# Changing a nanobody against a Streptomyces DUF7683 protein

An aspartate in a loop of the target, a DUF7683 domain-containing protein from Streptomyces, meets side chains from both the framework and the binding loops (CDRs) of a nanobody. All structures and binding effects described here are predicted by computation, and none is measured.

Target sequence: MGSTHYTVTAYPKDSDFPAGETELTDADPAFLAGLFGIPVERFVDVYPMDAGHMAVLERTAGLAFDPAVYDYFLEVTAG

Starting nanobody: EVQLVESGGGVVQPGGSLRLSCVASRITISIARLAWYRQTPGNQRDWLATIFIGNSERYADSVKGRFTVSRDNAKNTVYLQMNSLRPEDTALYYCRDSHEDYWGQGTLVTVSS

Numbering is sequential along each chain, without an antibody scheme. The aspartate is target D16, and nearby target strands present Y11, V46 and F73. Each mutant is built on the baseline, the best design so far, and compared with it. Changes are always in the nanobody.

## F52->L/Y59->L

Predicted affinity is lower. In CDR2, F52 rests against target Y11, V46 and F73, while Y59 only grazes target K13. Leucine may cover that largely aromatic patch less well than a ring does, but the mutant cannot be placed reliably, and either change could be responsible.

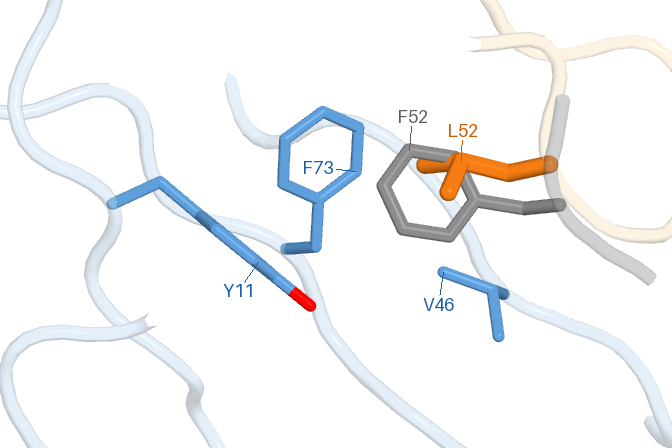
F52->L beside target Y11, V46 and F73, with the old side chain gray, the new one orange and target residues blue. These views use one predicted model apiece and draw its polar contacts as dashes; only those that persist from model to model count as bonds in the text.

## R33->G/F52->L

This pair gives far lower predicted affinity, and no dependable pose. R33 in CDR1 hydrogen-bonds to target Y11 and forms a salt bridge with target E75. Glycine has no side chain to do either, which plausibly adds to any cost of losing the F52 ring.

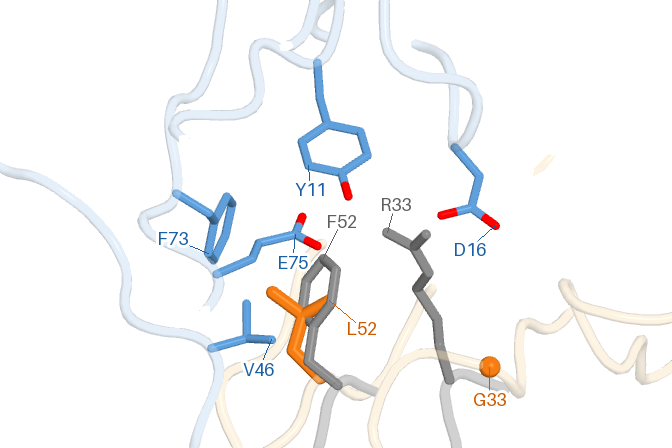
R33->G/F52->L laid onto the baseline pose, near target Y11, V46, F73 and E75.

## S56->I/R58->W

Predicted affinity is much lower. In CDR2, S56 hydrogen-bonds to the backbone of target V46. R58 lies against target Y11, D71 and F73, pairs with the charge of D71, and bonds to the target backbone at P12 and S15. The mutant's placement is uncertain, but isoleucine and tryptophan seem ill equipped to rebuild this polar network.

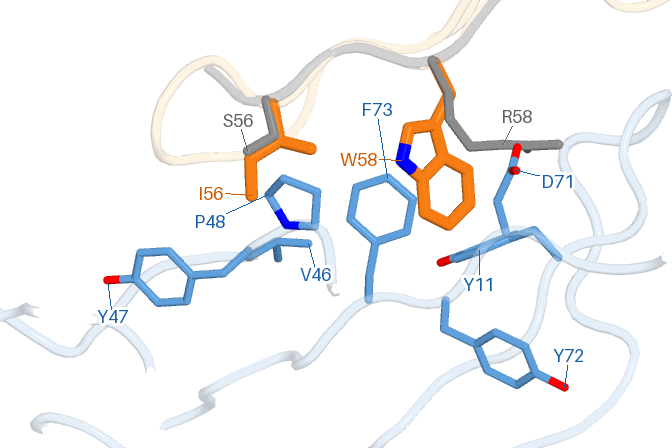
S56->I/R58->W on the baseline pose, with target Y11, V46, D71 and F73.

## R33->I/S56->R

The mutant comes out far lower in predicted affinity. Isoleucine cannot make R33's polar links to target Y11 and E75, and arginine may be too long for the place serine occupies beside target V46. Without a trustworthy pose, both explanations remain inferences.

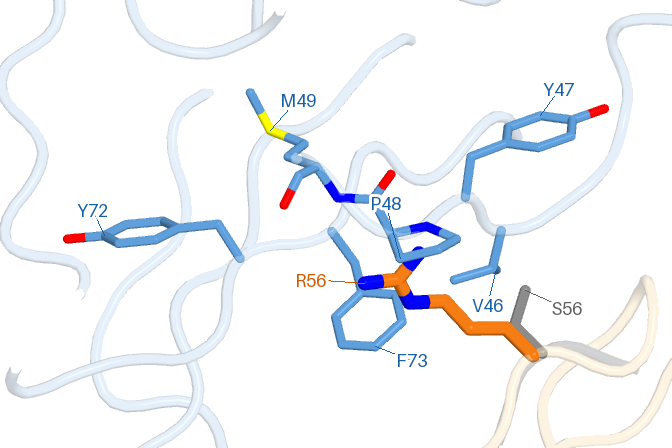
S56->R on the baseline pose, near target V46, P48 and F73.

## R33->N/R96->H

Again, predicted affinity is far lower. R96 in CDR3 forms a salt bridge with target D16 and leans on target F17. Replacing it together with R33 strips positive charge from a surface facing acidic residues, which may be why no convincing complex emerges.

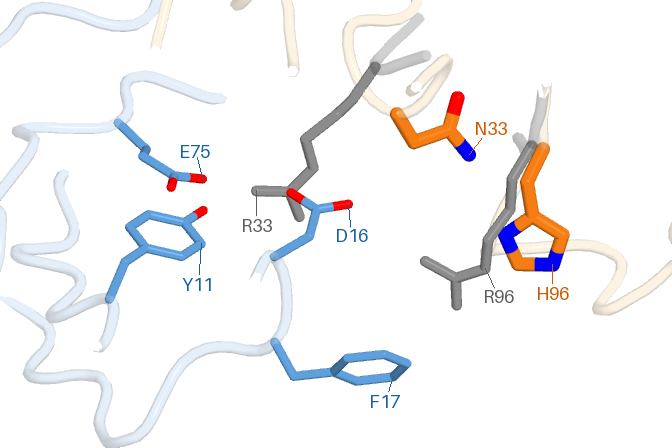
R33->N/R96->H on the baseline pose, with target Y11, D16, F17 and E75.

## F52->N/S98->A

These changes leave predicted affinity much lower and the pose unresolved. Asparagine offers a small polar group to target Y11, V46 and F73, where F52 supplies a broad nonpolar face. In CDR3, alanine lacks the hydroxyl with which S98 bonds to target D16. Either loss could matter.

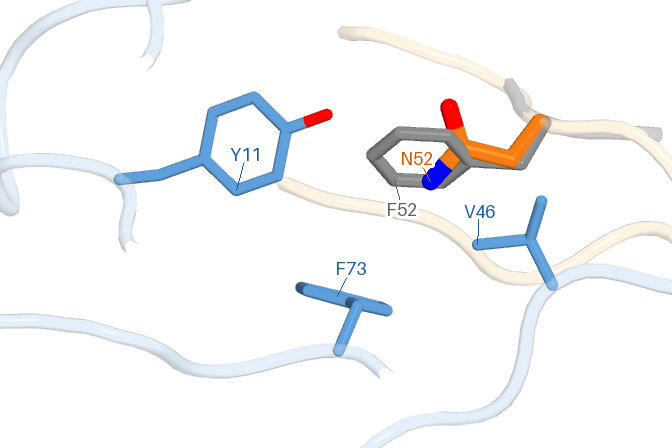
F52->N on the baseline pose, facing target Y11, V46 and F73.

## R33->N/T50->Y

Far lower predicted affinity follows, so the starting design remains the baseline. T50 in CDR2 sits against target D16 and hydrogen-bonds to it. Tyrosine keeps a hydroxyl but may crowd the aspartate, while asparagine probably cannot reach R33's partners. No reliable structure is available to separate these effects.

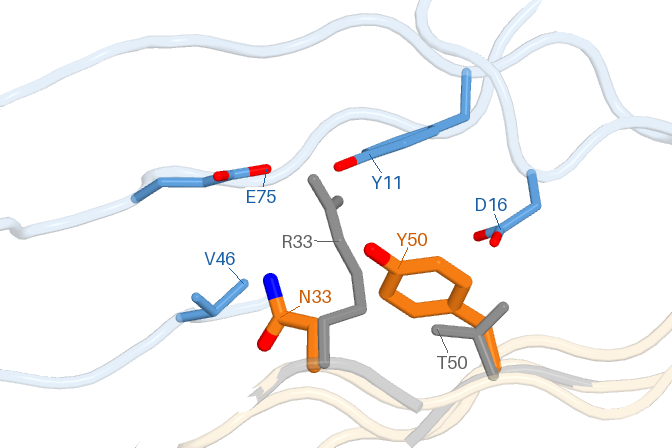
R33->N/T50->Y on the baseline pose, near target Y11, D16, V46 and E75.

## I53->P/R96->H

Predicted affinity is higher, and both changes enter the baseline. In CDR2, I53 touches target D45 and makes a backbone-to-backbone hydrogen bond with target V46. P53 keeps that bond and rests on V46 instead; its ring may also stiffen the loop. H96 stays against target F17 and replaces the salt bridge to target D16 with a hydrogen bond.

Other nanobody contacts shift too. R33 settles against target Y11 but loses its bridge to target E75. Around target D16, A35 gains contact, Y37 bonds to the backbone, and S98 loses its bond. Neither change can be credited alone.

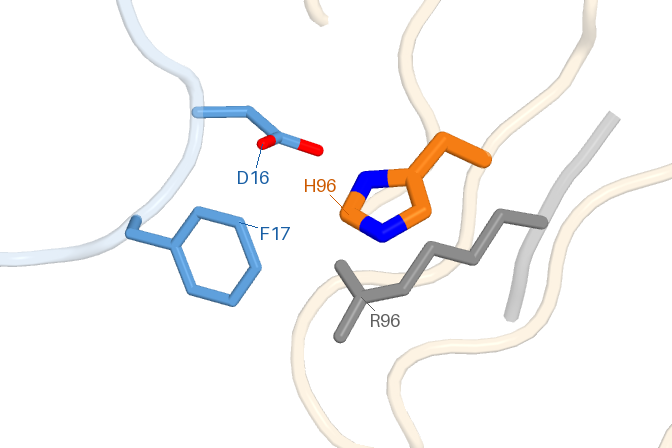
R96->H beside target D16 and F17.

## F52->Y/P53->R

Against the new baseline, predicted affinity is far lower. Tyrosine adds a hydroxyl that may fit poorly among target Y11, V46 and F73. Arginine replaces the compact proline at target V46 with a long, flexible, charged chain. The mutant has no well-defined pose to show which is more disruptive.

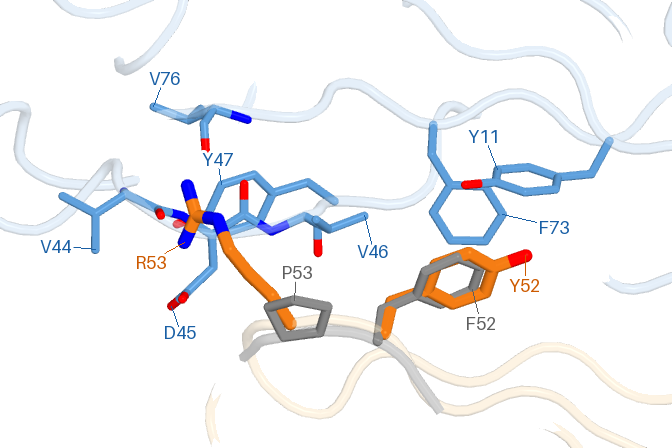
F52->Y/P53->R on the baseline pose, with target Y11, D45, V46 and F73.

## S56->T/H96->E

This mutant has much lower predicted affinity and cannot be positioned with confidence. Where H96 bonds to target D16, glutamate would bring like charges together, so repulsion is a reasonable guess. Threonine's extra methyl could also disturb the bond from S56 to the target V46 backbone.

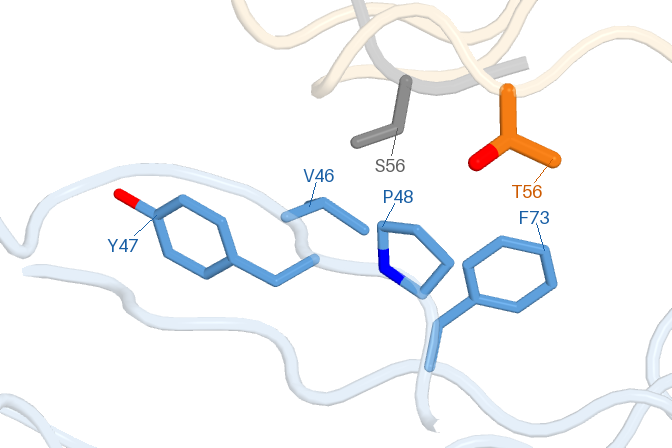
S56->T near target V46, Y47, P48 and F73.

## A35->V/D101->Y

Predicted affinity ends up far lower. A35 in CDR1 touches target D16, and D101 in CDR3 touches target F17. Both replacements are larger and might crowd this target loop, although the modelled complex is too uncertain to confirm it.

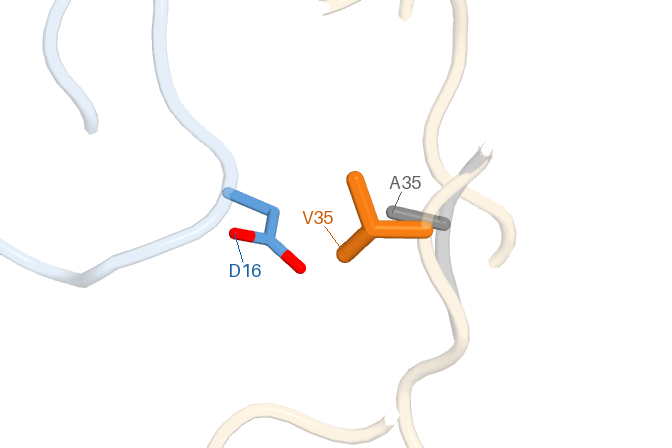
A35->V on the baseline pose, beside target D16.

## L34->M/H96->R

The result is higher predicted affinity, and both changes carry forward. Position 34 in CDR1 makes no consistent target contact with either side chain. The restored R96 turns histidine's hydrogen bond to target D16 back into a salt bridge and stays against target F17.

Target D16 also gains a salt bridge from nanobody R33 and packing and a hydrogen bond from T50, while losing A35's packing and Y37's bonds. Better charge pairing is a plausible explanation, though M34 could contribute indirectly.

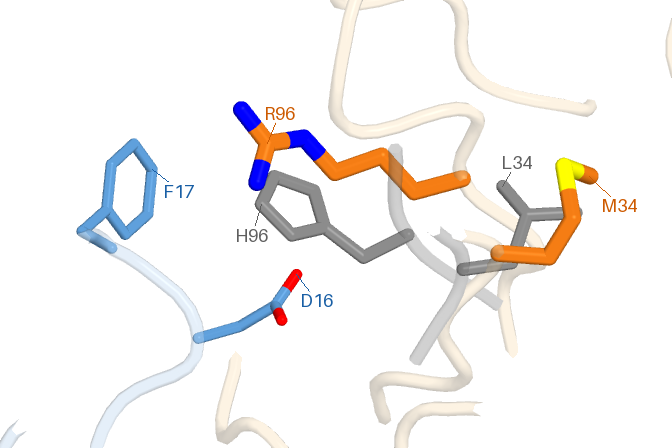
L34->M/H96->R with target D16 and F17.

## S30->R/S56->A

With this pair, predicted affinity is higher, making it the baseline. Position 30 in CDR1 has no lasting target contact before or after. S56 by now only brushes target V46, P48 and F73, and alanine does the same. The contacts do not explain the gain.

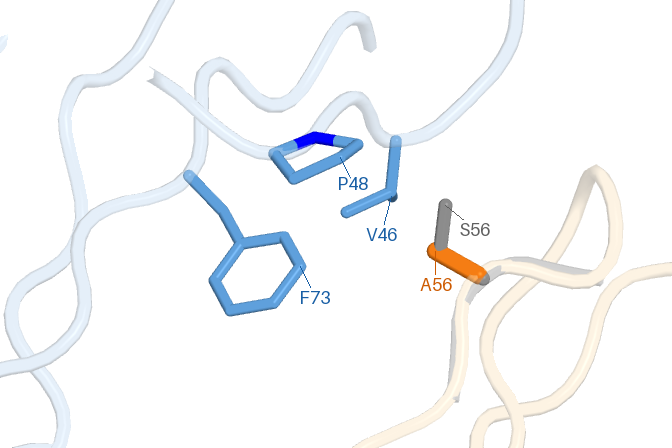
S56->A beside target V46, P48 and F73.

## T50->N/R96->W

Predicted affinity is far lower. N50 keeps a hydrogen bond to target D16 but loses threonine's packing. W96 lies against that aspartate, giving up arginine's salt bridge and its contact with target F17. Nanobody R58 also stops packing against target D71, and S98 loses its bond to target D16. Poorer charge pairing may account for part of the drop.

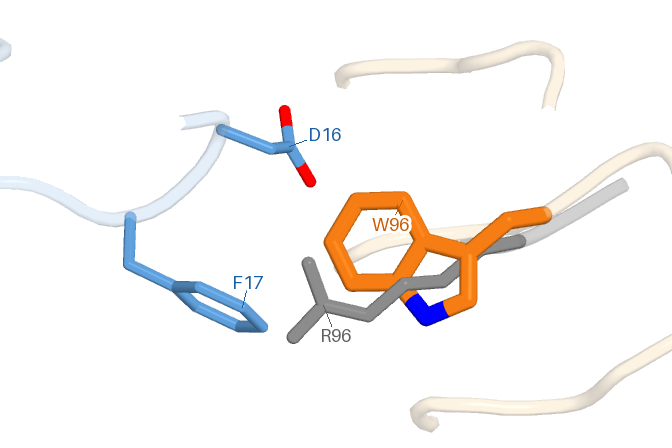
R96->W next to target D16 and F17.

## G54->Y/R58->N

Here predicted affinity is much lower, with no credible pose. G54 in CDR2 just skims target D45, and tyrosine could restrict the loop's shape. Asparagine is neutral and probably too short to span R58's partners, from target D71 to the P12 and S15 backbone.

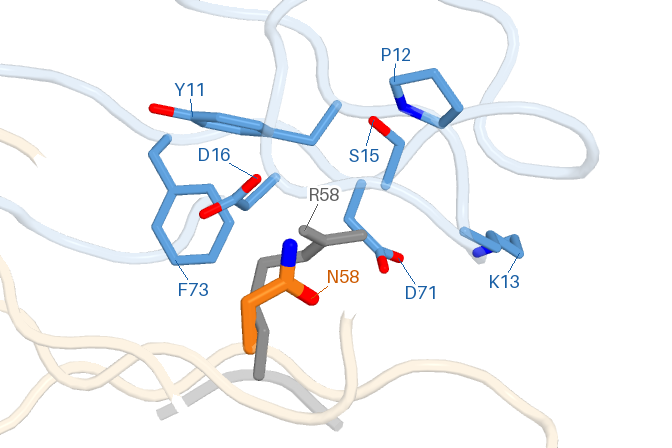
R58->N among target Y11, P12, S15, D71 and F73.

## A35->N/R58->M

Predicted affinity is far lower here too, and the baseline stands. Methionine mimics arginine's nonpolar stem but lacks the charged tip that binds target D71 and the loop backbone. Asparagine adds bulk where A35 lightly touches target D16. The mutant's geometry is unsettled, so both remain possible causes.

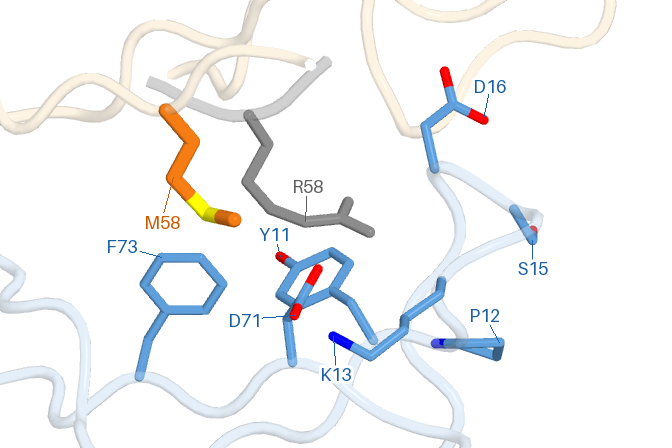
R58->M among target Y11, P12, S15, D71 and F73.

## S30->R/L34->M/I53->P/S56->A

The best design carries these four changes, with position 96 back at arginine. Its predicted affinity is far higher than the starting nanobody's, and its interface is modelled with confidence.

Final nanobody: EVQLVESGGGVVQPGGSLRLSCVASRITIRIARMAWYRQTPGNQRDWLATIFPGNAERYADSVKGRFTVSRDNAKNTVYLQMNSLRPEDTALYYCRDSHEDYWGQGTLVTVSS

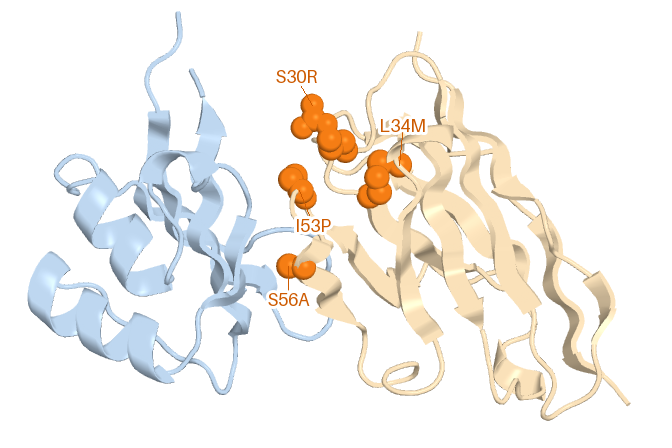
The whole final complex, with the target pale blue, the nanobody pale orange and side chains that differ from the start as orange spheres.

## What this target wants from a binder

The predictions favor positive charge and small hydrogen-bond donors around target D16, supplied by nanobody R33, R96, T50 and S98. Histidine is workable at 96 alongside P53. Framework W47 lays a broad ring against target D14, S15 and D16.

On the target strands, they favor phenylalanine at nanobody position 52 against Y11, V46 and F73, and a backbone bond from position 53 to V46, which proline preserves. Arginine at 58 ties target D71 to the target loop's backbone. Positions 35 and 56 appear best kept small.

The predictions argue against replacing nanobody R33, F52 or R58, putting an acid or tryptophan at 96, or adding bulk near target D16. Because every mutant pairs two changes, these preferences for single positions are inferences.